Designing a minibinder against holo-[acyl-carrier-protein] synthase

The target was bacterial holo-[acyl-carrier-protein] synthase, which attaches a phosphopantetheine arm to acyl carrier protein. The site was a largely nonpolar stretch of beta strands, bordered by loops and charged side chains.

Target sequence: MQASKQAKSASGALEFEGVEGAVGLGVDIVEIARMKAILKRTPSFKTRVFSEDERAYCDKTAQPAIHYATRFAAKEAVLKALGTGFSQGIGVRDIEVYRNAKGRPLVHLYGRAKEIASEMGVREIPISLSYTHTDAVACAMAITEESVRVKEERVNPLEELSKQFKEARALLDEVPGAPSSQQTPSQQTPAQS

Starting binder sequence: MSIILKPIKEFFFKRLLKLMLRNGVDSKKAREFTDFLLNNSNPDSFDEAFESFGLEDYINPDFQELIKAFFKVLKTFMEAVEEIEEKEQ

The two are predicted to dock like this:
């Protein structure tokens, strides 16, 4: 991939977004059974990926794996919405999901994720979460005024943090449990609003 | 407000279509269904549309619930965006 040769098409896409109120969008789906299995098989995954506050919230619920799955899906969705890819050095711990007093899910950014969002002019990152008993779904939007993606080549030293996120995702994907066209029967629970 | 909602819907349309194709739904049916939802914009008719396109015979109940969760995410997401726009007036 040649960033300079694709700059016009990427720049054109950012120009459309920048001229019209640029937005980055991301969506992700996480299988709850796979999250449950990795939390059991690899205990360090929990502490490596989730903050103390995130773990405290999830562990208090009746089914912690569901809520760990929604938080992981939200982190992935935010990364996609920032449009940085894993080469920008954003780690999974840089994105923290919390709830405000009304129970609405929100995002705190830290470290490299916060720096990149600031450089892009990101004003807000609304998120939305939902789940079934088999899957967690998350969406995120990075609302910017006129941000332009700027730094794929200069983030080689930060690539290691993106690898941590890819490794966490890969560990999740190693867990068997989802046939290509089948899913286990599921119960629907109400989505958070 | 509506200037942002259409790109959001199109983004979700692309993702819903990919999800249906990965789960073995016929390409033509998946495209027709997602095109219908994008153009009709009536979330209250989701179950009716799902039945009228005959998708229930090709999609197990767990996957139907995943599609519904996907639309719930879209609905709450659009509400969040509208709330942000109201704060900016």
């Amino acid at each position: 991939m040649q960033a300079s040769k694709q700059a016009k098409s990427a720049s054109g896409a950012l120009e459309f977004e920048g001229v019209e109120g640029a937005v980055g969008l991301g969506v992700d789906i996480v299988e709850i059974a796979r999250m449950k299995a990795i939390l059991k098989r690899t205990p360090s995954f929990k502490t490596r990926v989730f903050s103390e506050d995130e773990r405290a919230y999830c562990d208090k619920t009746a089914q912690p794996a569901i809520h760990y799955a929604t938080r992981f899906a939200a982190k992935e969705a935010v990364l996609k919405a920032l449009g940085t890819g894993f080469s920008q050095g954003i780690g999974v711990r840089d994105i923290e999901v919390y709830r405000n007093a009304k129970g609405r899910p929100l995002v705190h950014l830290y470290g490299r994720a916060k720096e990149i969002a600031s450089e892009m002019g990101v004003r807000e990152i609304p998120i939305s979460l939902s789940y079934t008993h088999t899957d967690a779904v998350a969406c995120a939007m990075a609302i910017t005024e006129e941000s332009v993606r700027v730094k794929e080549e200069r983030v080689n030293p930060l690539e290691e943090l993106s690898k941590q996120f890819k490794e966490a995702r890969a560990l999740l994907d190693e867990v068997p449990g989802a046939p290509s066209s089948q899913q286990t029967p599921s119960q629907q629970t109400p989505a958070q609003s | 407000m509506s200037i942002i909602l259409k790109p959001i819907k199109e983004f979700f349309f692309k993702r819903l279509l990919k999800l249906m194709l990965r789960n073995g739904v016929d390409s033509k049916k998946a495209r027709e269904f997602t095109d219908f939802l994008l153009n009709n914009s009536n979330p209250d008719s989701f179950d009716e549309a799902f039945e009228s396109f005959g998708l229930e015979d090709y999609i197990n109940p767990d996957f139907q619930e995943l599609i519904k969760a996907f639309f719930k995410v879209l609905k709450t997401f659009m509400e969040a965006v509208e709330e942000i726009e109201e704060k900016e007036q």

The helical, 89-residue binder met the site through its first and fourth helices, lying across target residues including Leu25, Val27, Cys139 and Met141. Each design was compared with the baseline, the best sequence up to that point. All structures and binding effects here are model predictions, and experiments might show something different.

Design 1. Mutating isoleucine 84 to tyrosine and glutamate 88 to asparagine lowered predicted affinity. The binder shifted, and Tyr84 kept the target's Glu124 and Ile143 but lost Pro126. Neutral Asn88 made a hydrogen bond to the target's Arg123 where glutamate had formed a salt bridge, a plausible cost.

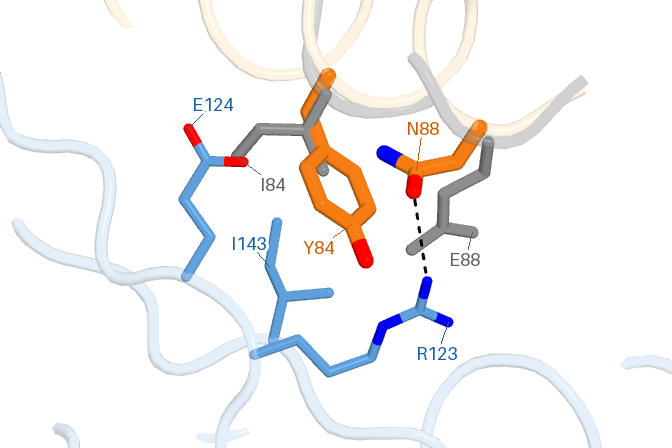
Isoleucine 84 to tyrosine and glutamate 88 to asparagine near Arg123, Glu124 and Ile143, with old side chains gray, new ones orange and target residues blue. Dashes in these pictures mark polar contacts in a single prediction; a bond that most other predictions lack is treated as absent in the text.

Design 2. Changing phenylalanine 11 to tryptophan and phenylalanine 77 to histidine was predicted to be severely damaging. No reliable binding arrangement emerged. Phe11 had rested on the target's Leu25, Gly26 and Val27, and Phe77 on a patch including Cys139 and Met141. A larger ring may have crowded the first spot, or polar histidine may have suited the second poorly.

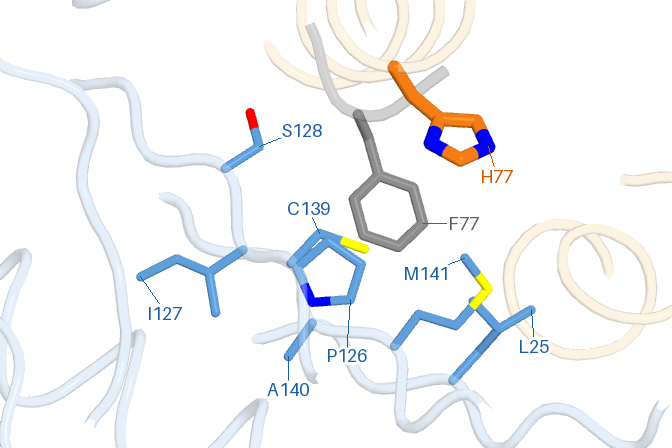
Phenylalanine 77 to histidine, with the target's Leu25, Ser128, Cys139 and Met141.

Design 3. With aspartate 62 to tyrosine and alanine 69 to glycine, predicted affinity fell sharply. The model could not place the binder with confidence. Both original residues had only grazed the target, around Thr134 and Thr132 respectively, so lost contacts explained little. Glycine may have loosened the fourth helix.

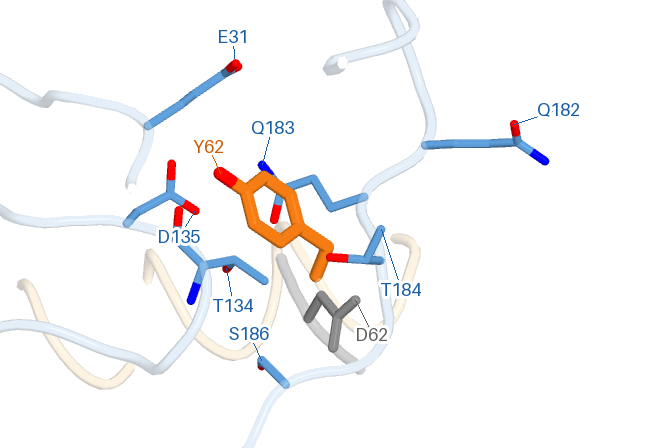
Aspartate 62 to tyrosine, near the target's Glu31, Thr134 and Asp135.

Design 4. Lysine 72 to proline, with glutamate 88 to aspartate, was computed to be highly unfavorable. The complex was left uncertain. Lys72 had hardly touched the target, but proline interrupts helical hydrogen bonding and may have bent the fourth helix. Aspartate kept the negative charge, with less reach toward the target's Arg123.

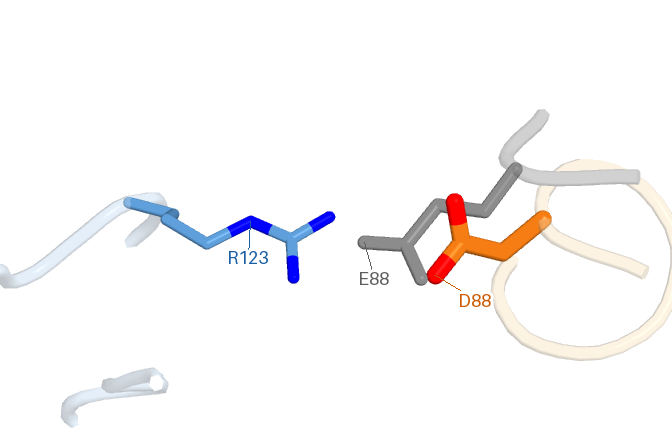
Glutamate 88 to aspartate, beside the target's Arg123.

Design 5. Mutating isoleucine 8 to valine and phenylalanine 77 to isoleucine raised predicted affinity. Val8 retained the target's Leu25 and Met141. As the binder shifted, Ile77 gave up Leu25 and Ala140, gained Ile127 and kept Pro126, Ser128, Cys139 and Met141. Smaller nonpolar side chains may have let the helices settle better on the strands. This became the baseline.

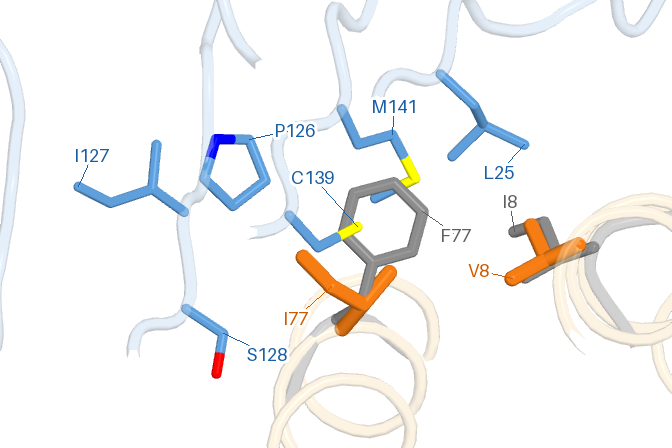
Isoleucine 8 to valine and phenylalanine 77 to isoleucine, with the target's Leu25, Ser128, Cys139 and Met141.

Design 6. The variant carrying alanine 69 to aspartate and glutamate 88 to isoleucine was expected to be a much weaker binder. Its placement was unresolved. Isoleucine could not reproduce the salt bridge to the target's Arg123, while aspartate may have forced a charge into the space by Ser130, Thr132 and Val137.

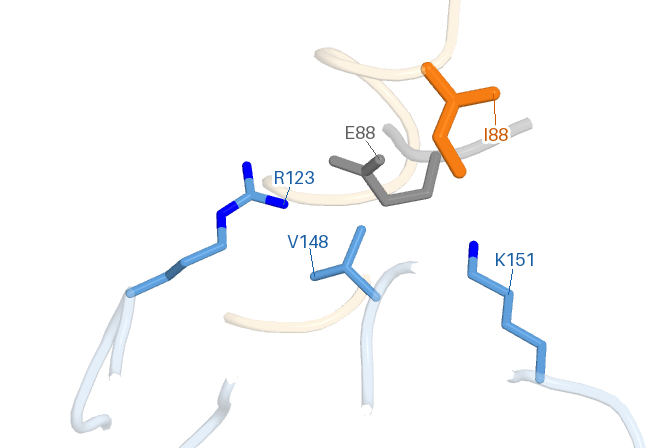
Glutamate 88 to isoleucine, near the target's Arg123, Val148 and Lys151.

Design 7. Glutamate 65 to asparagine, together with alanine 80 to isoleucine, was predicted to improve binding. Asn65 stayed against the target's Thr132 but lacked the glutamate's hydrogen bond to His133. Ile80 met the target's Pro126 as alanine had, perhaps covering its nonpolar ring more fully. Elsewhere some contacts lapsed, while the binder's Ile4, Leu19 and Leu66 gained Val23, Ile29 and Asp135, respectively. Both mutations were carried forward.

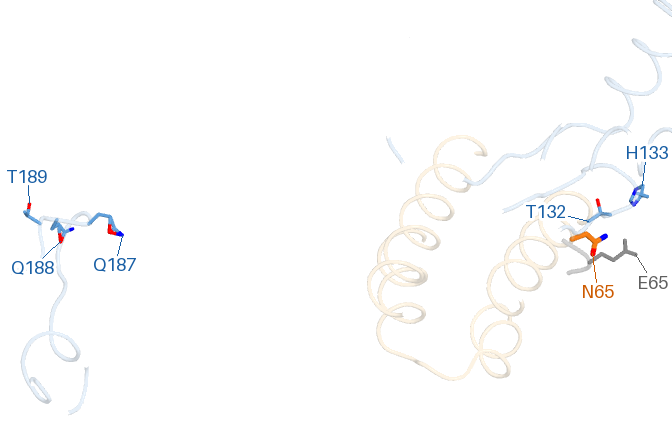
Glutamate 65 to asparagine, with the target's Thr132 and His133.

Design 8. Predicted affinity fell with proline 7 to alanine and arginine 15 to aspartate. Ala7 only brushed the target's Leu25, like the proline before it. Arg15 had no consistent partner in this baseline, and Asp15 merely skimmed the target's Val27. The binder's Ile4 lost Val23, but the contacts offered no clear explanation.

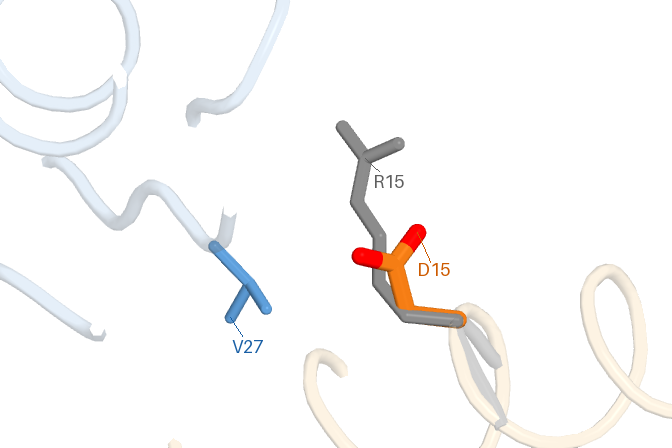
Arginine 15 to aspartate, near the target's Val27.

Design 9. Aspartate 62 to phenylalanine and glutamine 89 to glutamate were together predicted to impair binding severely. No dependable complex was obtained. Asp62 had lain against the target's Thr134, in a polar loop that may have accommodated an aromatic ring poorly. Gln89 had made only glancing contact with the target's Arg154.

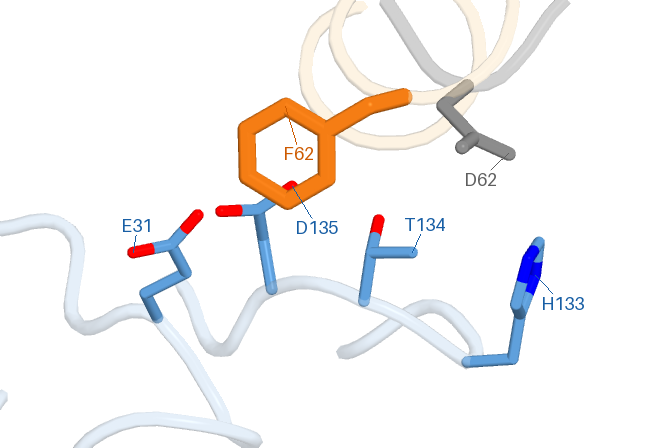
Aspartate 62 to phenylalanine, beside the target's His133, Thr134 and Asp135.

Design 10. Combining serine 2 to aspartate, phenylalanine 11 to alanine, aspartate 62 to isoleucine and isoleucine 77 to threonine was computed to be unfavorable. The binder adopted a different position. Ala11 lost the ring's packing on the target's Leu25, Gly26 and Val27, and Thr77 left Ser128 and Cys139, touching Met141 and Ile143. Ile62 moved from Thr134 to Ile29 and Asp135, while position 2 stayed free. The loss of nonpolar bulk at 11 and 77 was a likely cause.

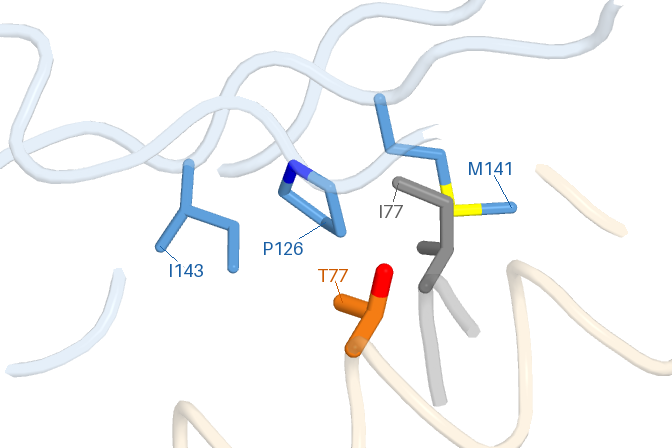
Isoleucine 77 to threonine, with the target's Pro126, Met141 and Ile143.

Design 11. Proline 7 to serine, with isoleucine 77 to phenylalanine, gave what was expected to be a weaker binder. Ser7 scarcely reached the target. The restored Phe77 added the target's Leu25, Ile127 and Ala140 to its contacts, and the binder shifted. Touching more residues evidently did not guarantee a better fit, although the serine may also have contributed.

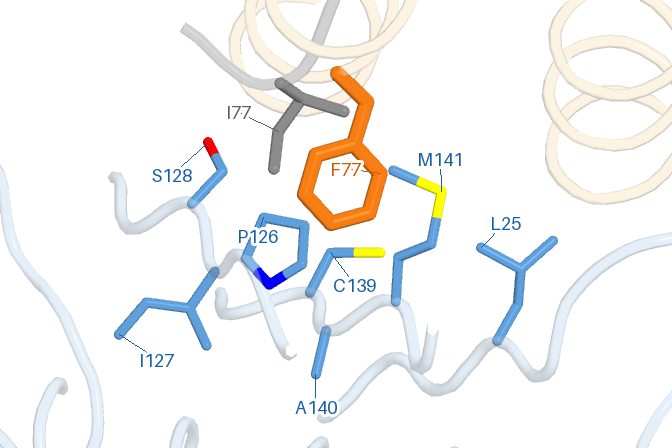
Isoleucine 77 to phenylalanine, among the target's Leu25, Ile127, Cys139, Ala140 and Met141.

Design 12. Mutating alanine 69 to leucine and lysine 72 to glutamine caused a large drop in predicted affinity. The binder found no convincing position. Lys72 had leaned on the target's Ser130, and leucine may have been too large for the space by Thr132 and Val137. Smaller, charged and larger replacements for Ala69 had now all fared badly, though each came with another mutation.

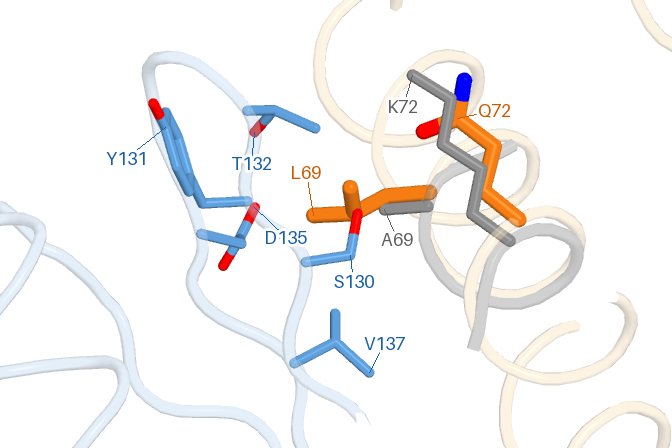
Alanine 69 to leucine and lysine 72 to glutamine, near the target's Ser130, Thr132 and Val137.

Design 13. The combination of lysine 14 to arginine, aspartate 44 to glutamate, isoleucine 84 to phenylalanine and lysine 87 to arginine was predicted to be advantageous. Phe84 kept the target's Ile143 and reached Val148, extending the nonpolar contact. Arg87 formed a salt bridge with the target's Glu124, which Lys87 had no longer held steadily. Arg14 only grazed the target's Glu17 and position 44 remained uninvolved, so 84 and 87 were the likelier contributors. All four entered the baseline.

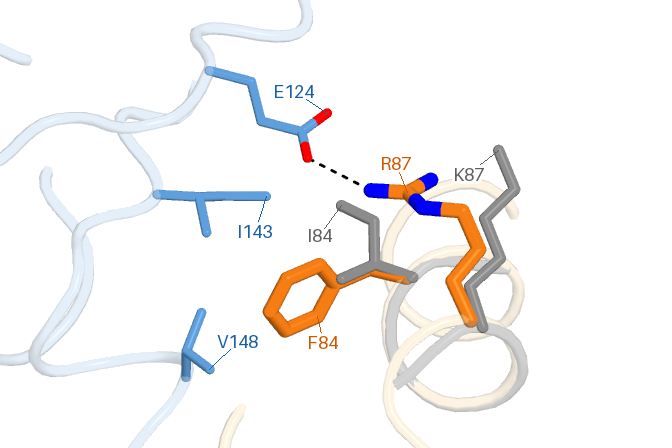
Isoleucine 84 to phenylalanine and lysine 87 to arginine, with the target's Glu124, Ile143 and Val148.

Design 14. Proline 7 to serine, paired with valine 73 to methionine, was predicted to impair binding. Ser7 again made little contact. Met73 kept the target's Val137 and Cys139 and gained Ala138, but lost Ser128 and Ser130 as the binder shifted. The longer side chain may have fitted this shallow surface less well than compact valine.

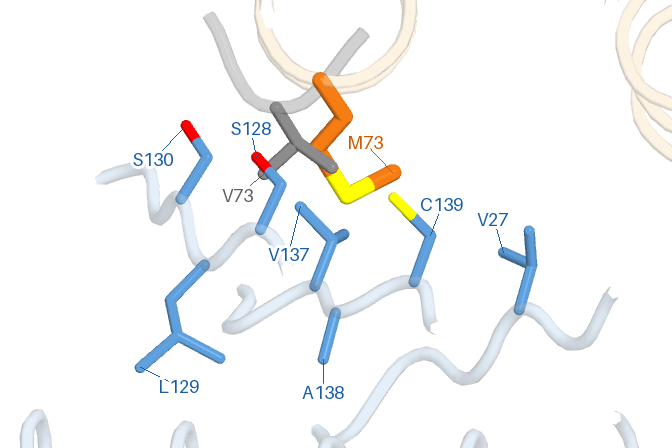
Valine 73 to methionine, with the target's Ser128, Ser130, Val137 and Cys139.

Design 15. With isoleucine 3 to glutamate, aspartate 35 to tyrosine, isoleucine 77 to phenylalanine and glutamate 88 to asparagine, predicted affinity fell steeply. Glu3 lost the isoleucine's packing on the target's Val150, and Asn88 lost the salt bridge to Arg123. Phe77 again spread over more target residues in a shifted complex, while position 35 had no steady contact. Several costs may have added up.

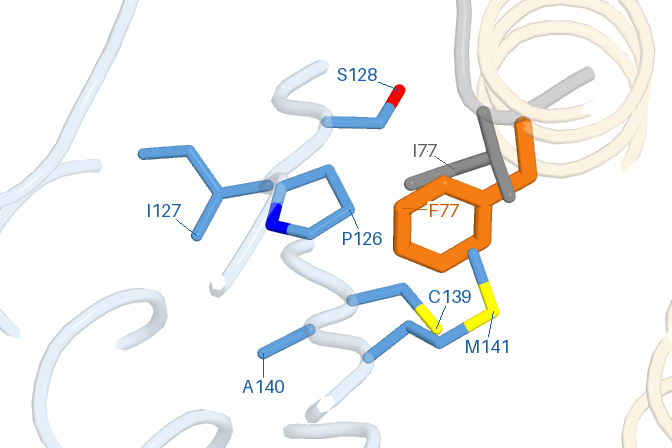
Isoleucine 77 to phenylalanine, near the target's Pro126, Ser128, Cys139 and Met141.

Design 13 was the best overall and also carried the mutations of designs 5 and 7. It had a confidently modelled interface and was expected to be a far stronger binder than the starting sequence.

Final binder sequence: MSIILKPVKEFFFRRLLKLMLRNGVDSKKAREFTDFLLNNSNPESFDEAFESFGLEDYINPDFQNLIKAFFKVLKTIMEIVEEFEEREQ

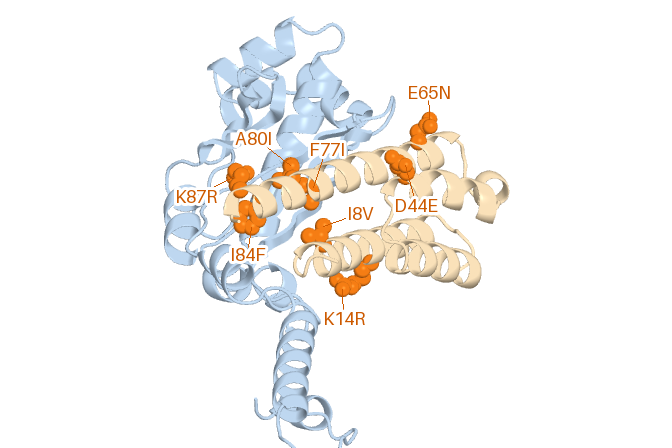
The final complex, with the target pale blue, the binder pale orange and side chains differing from the start as orange spheres.

Because mutations always came in groups, preferences at single positions remained inferences. The predictions favored a nonpolar core of well-matched sizes: the binder's Val8, Phe11 and Phe12 over the target's Leu25 and Val27, compact Val73 and Ile77 against Ser128 and Cys139, Ile80 on Pro126, and Phe84 on Ile143 and Val148. At the rim they favored complementary charges, with the binder's Glu83, Arg87 and Glu88 facing the target's Arg104, Glu124 and Arg123, and neutral Asn65 by Thr132. They disfavored designs that replaced Pro7, Phe11, Asp62, Ala69 or Glu88, lengthened Val73, made position 77 polar or returned it to phenylalanine, or put proline within the fourth helix.